Student: The target is free methionine-R-sulfoxide reductase from the Terrabacteria group: MNYVFLLESAKSLLQDSPNNLSLLSNASAFIKDNFDNLNWVGFYLFDGTKLTLGPFQGKVACEIIHPGRGVCGTAYVTKETQVIPDVHAIDNHIACDAASMSETVIPIMNHGEVWGVFDLDAPITNRFDEEFVDFLQKYVEILTKYIDFNKSLI

The starting minibinder is: MKKNKKTTEEYIEEIEELLEKLEEIFENPSAKKSKKVMKKTLKLLERIEKYDPELKDMMEPSFEKLAAHKNLIDARVILRVIKKFLKQ

Predicted structure:
């Protein structure tokens, strides 16, 4: 897997998105299509009080995630990337991701505040090694250049 | 690797022509034009792979997906990226 080529491909794809809904929808599809062993790839957006489900690829998911709850809620309050090698080895995992064995969540920052989170789940443990997480963080940096932070989805 | 400035510029020009045709199709869809542009894109990428083996290694997974699914958005993506690397 050539991460440099994929980051350039992401820029080429995402630069044409007309709004946040299209941007995040294709951003989820791009990752799901280019990487094996991912069962859920998507976004949650902060609405002023909680994270709510945004565009994604995968099975039905939790629609609301409160700050501090689960891996996504922890990413929100800490403002830090979360990398969970085994979701069944932690107490703070929300059951609505029951098919998940490992998870990473990357916060999407706007002027020091969390606008949303990028959440990936895998059906195997240890799916998110250092090189892949580094790529995903750079991928979120690209998304930040194209997101219209003055809007939610449209 | 038989790279030279003139041949690289010719490939870049072919890419630019295909990108223009893709934009026309996105504005005014045509099944006939879409099949023609895809065929030309796949043939061009085969020639570029032979021309630049280092680029071949980088692009191969994306090219295989394009050949299998023939998605015009993916064609635009790969053509833009290849053009950028050829200009380096």
């Amino acid at each position: 897997m050539n991460y440099v080529f994929l980051l350039e491909s992401a820029k080429s794809l995402l630069q044409d998105s007309p709004n946040n809904l299209s941007l995040l929808s294709n951003a989820s599809a791009f990752i799901k299509d280019n990487f094996d062993n991912l069962n859920w790839v998507g976004f949650y957006l902060f609405d002023g009080t909680k994270l709510t489900l945004g565009p994604f690829q995968g099975k039905v998911a939790c629609e609301i995630i409160h700050p501090g709850r689960g891996v996504c809620g922890t990413a929100y309050v800490t403002k830090e990337t979360q990398v969970i090698p085994d979701v069944h080895a932690i107490d703070n995992h929300i059951a609505c991701d029951a098919a998940s064995m490992s998870e990473t969540v990357i916060p999407i920052m706007n002027h020091g505040e969390v606008w949303g989170v990028f959440d990936l789940d895998a059906p195997i443990t240890n799916r998110f090694d250092e090189e892949f997480v580094d790529f995903l963080q750079k991928y979120v940096e690209i998304l930040t250049k194209y997101i219209d932070f003055n809007k939610s989805l449209i | 690797m038989k790279k030279n400035k003139k041949t690289t510029e010719e490939y870049i020009e072919e890419i630019e022509e295909l990108l223009e045709k893709l934009e026309e199709i996105f504005e005014n869809p045509s099944a006939k034009k879409s099949k023609k542009v895809m065929k030309k894109t796949l043939k061009l990428l085969e020639r570029i792979e032979k021309y630049d083996p280092e680029l071949k290694d980088m692009m191969e997974p994306s090219f295989e997906k394009l050949a299998a699914h023939k998605n015009l958005i993916d064609a635009r993506v790969i053509l833009r990226v290849i053009k950028k690397f050829l200009k380096q």

Tutor: Every structure and every verdict on binding here comes from computation, not measurement.

Student: The first design is p.Met59Arg + p.Lys84Tyr. Met59, in the binder's third helix, rests against the target's Phe5; Lys84, in its fourth, forms a salt bridge with the target's Glu8. How does the favourability of binding change?

Tutor: It is predicted to drop sharply, so the start remains the parent. Both new residues keep their neighbours, but tyrosine cannot pair charges with Glu8, and arginine puts a charge beside Phe5. Either could be costly.

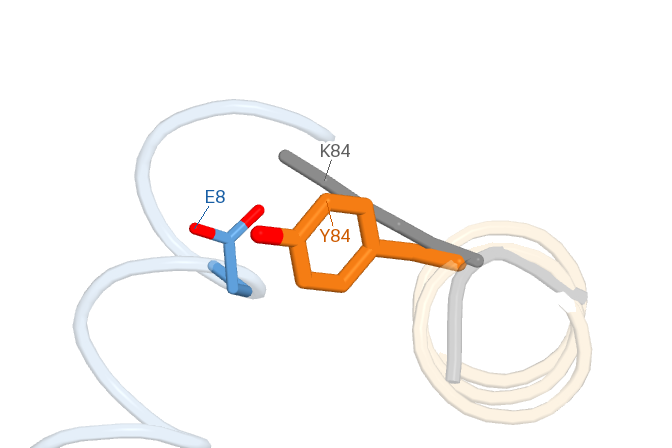
The binder's p.Lys84Tyr beside Glu8, with the old side chain gray, the new one orange and target residues blue. Here and below, any dashes link polar atoms that lie close in one sampled model; the text follows the consensus of the predictions, so the two can differ.

Student: Next is p.Met58Ala + p.Val81Gln. Met58 touches the target's Asn2 and Phe5, and Val81 its Phe5, Glu8 and Ser9. True or false: this design and the parent bind about equally?

Tutor: False; predicted binding is far worse, with no reliable placement on the target. Shrinking one side chain and making another polar probably spoils the greasy cover over Phe5.

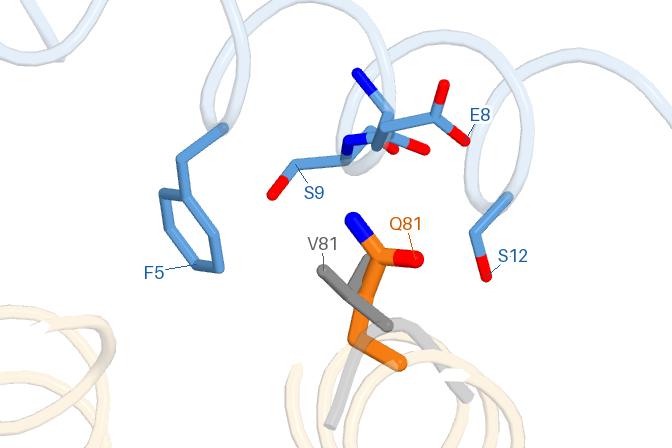
The binder's p.Val81Gln with target residues Phe5, Glu8, Ser9 and Ser12.

Student: In p.His69Gln + p.Ile82Val, His69 has no lasting target contact, while Ile82 meets the target's Phe5. Is the binder likely to be stickier?

Tutor: Yes, it is predicted to be stickier, and this becomes the parent. Gln69 hydrogen-bonds to the target's Asp33, Val82 still meets Phe5, and the binder's Ile78 now reaches that ring too. The new bond or a snugger fit could explain the gain.

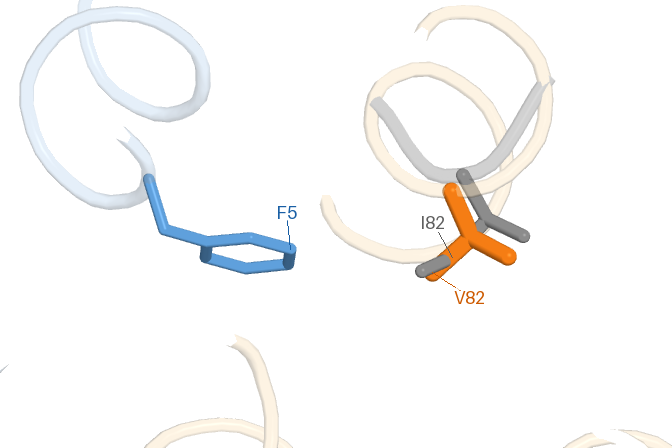
The binder's p.Ile82Val beside the target's Phe5.

Student: Could p.Leu55Phe + p.Gln69Arg boost binding? Leu55 only grazes the target's Phe5, and Gln69 has that bond to Asp33.

Tutor: No, the prediction is reduced binding. Arg69 makes a salt bridge with Asp33, but Phe55 finds no stable contact and the binder's Val82 leaves Phe5. The charge pair may not repay the disturbed packing.

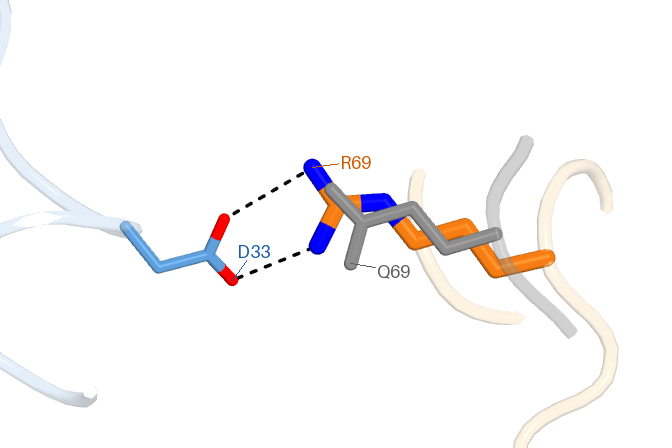
The binder's p.Gln69Arg beside the target's Asp33.

Student: Take p.Lys65Leu + p.Asp74Met. Lys65 has a salt bridge to the target's Asp33 and a hydrogen bond to its Asn34; Asp74, in the binder's fourth helix, sits near the like-charged Asp33. Is association disrupted?

Tutor: No, modelled association improves, giving a new parent. Leu65 lies against Asp33, Met74 reaches the target's Phe30, and the binder's Met58 picks up the target's Val4. Removing repulsion and adding nonpolar contact plausibly outweigh the losses, which include Gln69's bond and Ile78's contact.

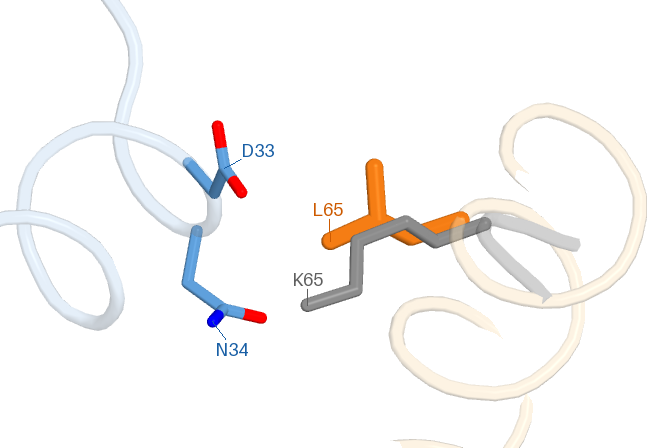
The binder's p.Lys65Leu with target residues Asp33 and Asn34.

Student: Now p.Met59Ile + p.Ile73Phe + p.Arg80Lys. Met59 contacts the target's Phe5, Ile73 skims its Leu13, and Arg80 bonds to its Ser12 backbone and pairs with its Asp16. What happens to the favourability of binding?

Tutor: The computed drop is large. Ile59 keeps Phe5, Phe73 holds nothing, and Lys80 scarcely reaches either partner. The binder's Arg76 also loses Asp16, and its Met58 loses Val4 and Phe5. Lysine keeps the charge but probably cannot reproduce arginine's forked hydrogen bonding, though the other swaps may contribute.

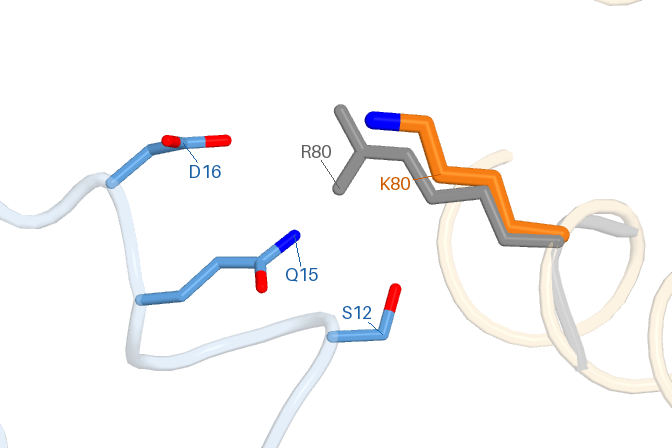
The binder's p.Arg80Lys with target residues Ser12, Gln15 and Asp16.

Student: With p.Gln69Asp + p.Arg80Tyr, Gln69 starts out just brushing the target's Asp33, and Arg80 holding Ser12 and Asp16. Would you call this design and the parent equal?

Tutor: No, it is expected to bind far worse. Asp69 brings negative charge near Asp33, Tyr80 only grazes Ser12, and both salt bridges to Asp16 disappear. Electrostatics likely suffers in both places.

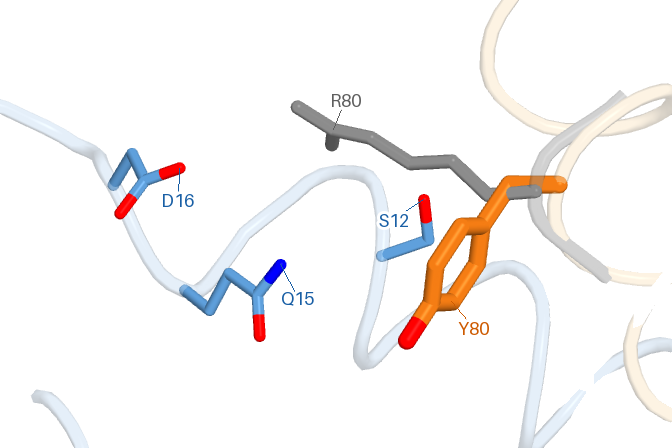
The binder's p.Arg80Tyr with target residues Ser12, Gln15 and Asp16.

Student: Should p.Met58Thr + p.Val82Phe make it stickier? Met58 spans the target's Asn2, Val4 and Phe5, and Val82 touches Phe5.

Tutor: No, much less sticky, by prediction. Thr58 retains only Asn2, and Phe82 makes no dependable contact. Threonine seems too short, and phenylalanine perhaps too bulky, to fit against Phe5.

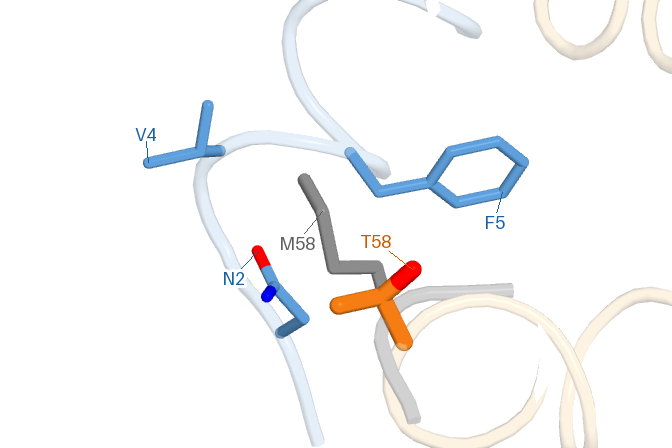
The binder's p.Met58Thr with target residues Asn2, Val4 and Phe5.

Student: Might p.Gln69Tyr + p.Val77Tyr strengthen binding? Gln69 is barely at the target's Asp33, while Val77 nestles against its Ser9, Ser12 and Leu13.

Tutor: No, predicted binding weakens greatly. Tyr69 has no settled partner. Tyr77 keeps valine's contacts and adds the target's Phe30 and a backbone hydrogen bond to Ser12, but the binder's Met74 loses Phe30 and its Met58 loses Val4. The big ring may crowd the interface, though the contacts hardly explain so large a fall.

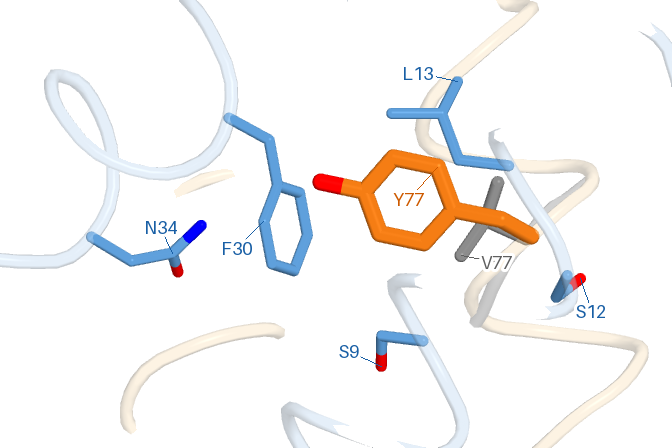
The binder's p.Val77Tyr with target residues Ser9, Ser12, Leu13, Phe30 and Asn34.

Student: Consider p.Met58Phe + p.Arg80Thr + p.Lys84Tyr. On the target, Met58 covers Asn2, Val4 and Phe5, Arg80 grips Ser12 and Asp16, and Lys84 pairs with Glu8. Does this disrupt association?

Tutor: Yes, severely, in the model. Phe58 misses Val4, Thr80 and Tyr84 make only glancing contacts, and the binder's Arg76 lets go of Asp16. Leaving Glu8 and Asp16 without positive partners is the likely cost.

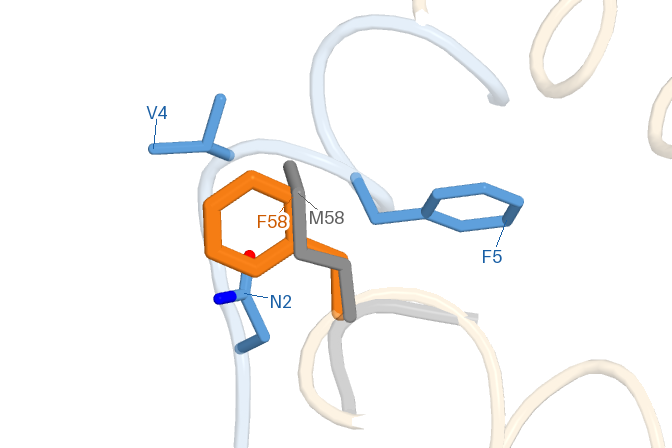
The binder's p.Met58Phe with target residues Asn2, Val4 and Phe5.

Student: How favourable is binding after p.Ser62Asp + p.Leu65Asp + p.Arg80Leu? Ser62 touches the target's Phe5, Leu65 its Asp33, and Arg80 its Ser12 and Asp16.

Tutor: Far less favourable, as computed, and no trustworthy complex emerges. Presumably acids suit neither the Phe5 ring nor Asp33, and leucine cannot supply arginine's bonds.

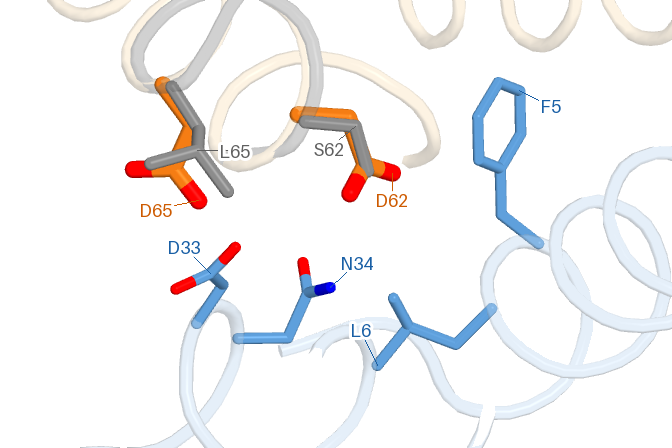
The binder's p.Ser62Asp + p.Leu65Asp with target residues Phe5, Leu6, Asp33 and Asn34.

Student: In p.Glu27Lys + p.Ser30Asp + p.Lys87Gln, the binder residues lie in the first helix, a loop and the fourth helix, none steadily touching the target. True or false: binding stays about the same?

Tutor: False; predicted binding is better, and this becomes the parent. The new residues make no steady contacts either, so the interface does not explain the gain.

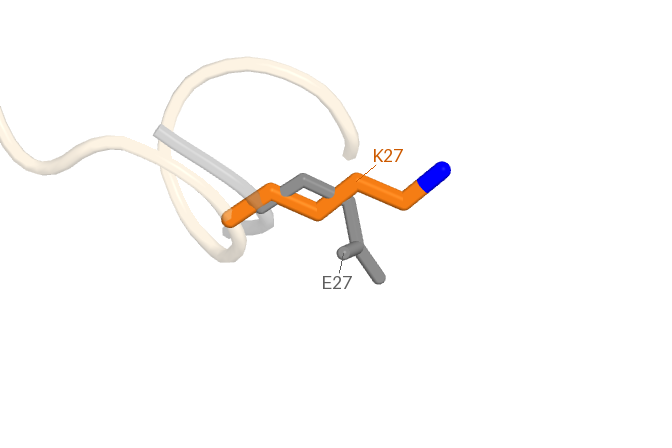
The binder's p.Glu27Lys, with no target residue close enough to draw.

Student: Is p.Met58Gly + p.Val81Gln + p.Phe85Tyr likely to be stickier? All three old residues touch the target's Phe5; Met58 also meets its Asn2 and Val4, Val81 its Glu8 and Ser9, and Phe85 its Glu8.

Tutor: No, it is predicted to be far less sticky, with no credible docked arrangement. Glycine removes a side chain and can loosen a helix, while the other swaps add polarity, probably undoing the packing around Phe5.

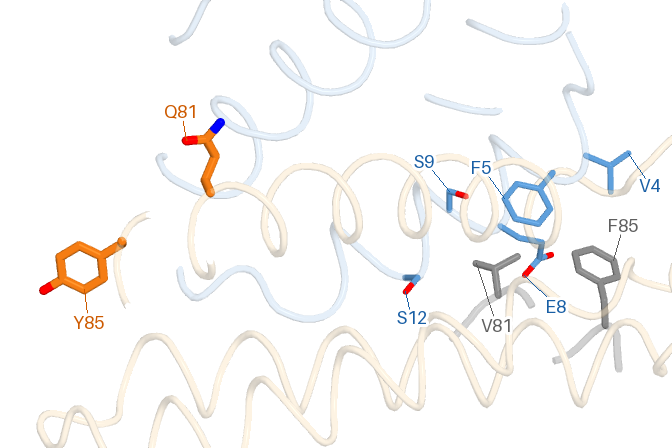
The binder's p.Val81Gln + p.Phe85Tyr, laid onto the parent's pose, with target residues Val4, Phe5, Glu8, Ser9 and Ser12.

Student: Could p.Met58Lys + p.Met74Phe improve binding? Met58 lies across the target's Asn2, Val4 and Phe5, and Met74 against its Phe30.

Tutor: No, binding is expected to decline. Lys58 keeps Asn2 and Phe5 but loses Val4, Phe74 merely brushes the target's Phe30 and Asn34, and the binder's Val77 loses a backbone hydrogen bond to Ser12. Flexible, uncharged methionine may fit both spots better.

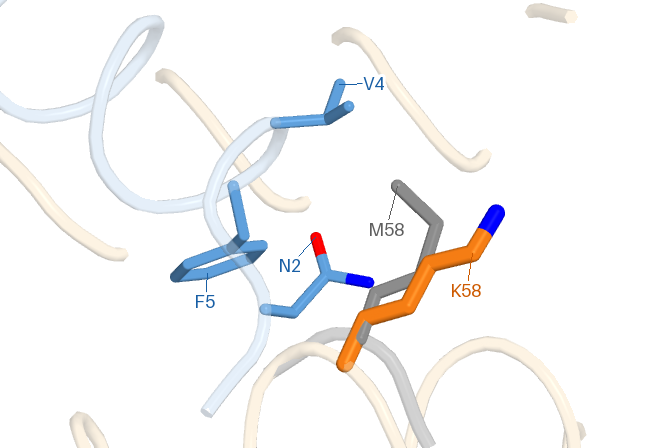
The binder's p.Met58Lys with target residues Asn2, Val4 and Phe5.

Student: Does p.Met59Lys + p.Gln69Asn disturb association? Met59 rests on the target's Phe5, and Gln69 lightly touches its Asp33.

Tutor: Yes, modelled association suffers. Lys59 leaves Phe5 and only skims the target's Asn2, while Asn69 has no regular contact. The binder's Leu65 and Lys84 also stop packing against Asp33 and Glu8, respectively. Lost nonpolar contact is a plausible cause.

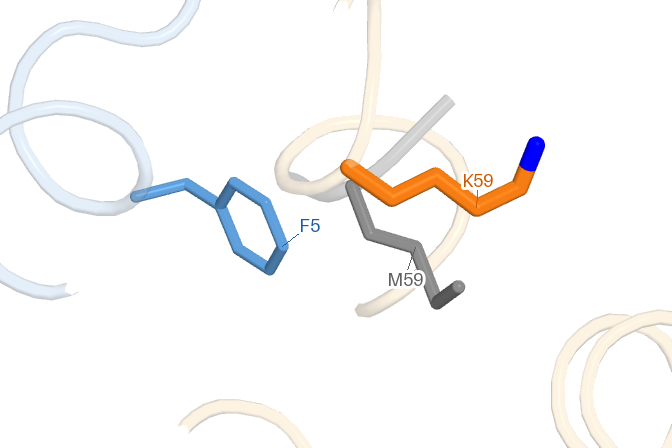
The binder's p.Met59Lys beside the target's Phe5.

Student: Which design is best overall?

Tutor: The one carrying p.Glu27Lys + p.Ser30Asp + p.Lys65Leu + p.His69Gln + p.Asp74Met + p.Ile82Val + p.Lys87Gln, with a confidently modelled interface and far better predicted binding than the start: MKKNKKTTEEYIEEIEELLEKLEEIFKNPDAKKSKKVMKKTLKLLERIEKYDPELKDMMEPSFELLAAQKNLIMARVILRVVKKFLQQ

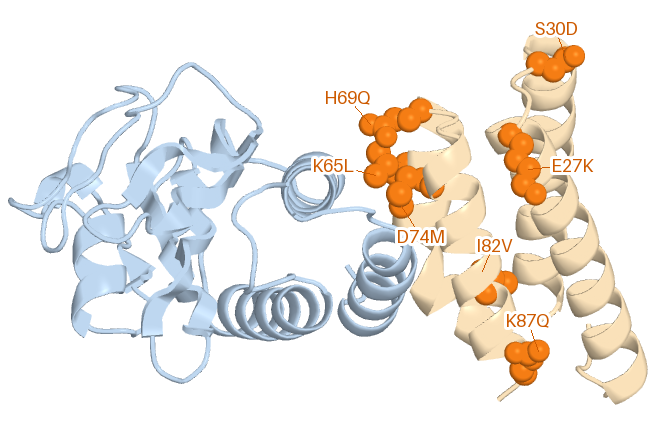
The final complex, target pale blue and binder pale orange, with side chains that differ from the start as orange spheres.

Student: So what does this target want?

Tutor: The predictions favor a largely nonpolar cradle for the target's Phe5, built from the binder's Met58, Met59, Ser62, Val81, Val82 and Phe85, with compact Val77 against the target's Ser9, Ser12 and Leu13. They favor positive partners for the target's acids: Arg76 and Arg80 for Asp16, and Lys84 for Glu8. Near the target's Phe30 and Asp33, they favor uncharged Leu65, Gln69 and Met74 on the binder.

They argue against replacing the binder's Met58 or Arg80, adding charge around Phe5, placing acids near Asp33, and putting large rings at binder positions 74, 77 or 82. Since the swaps always come in groups, each single preference remains an inference.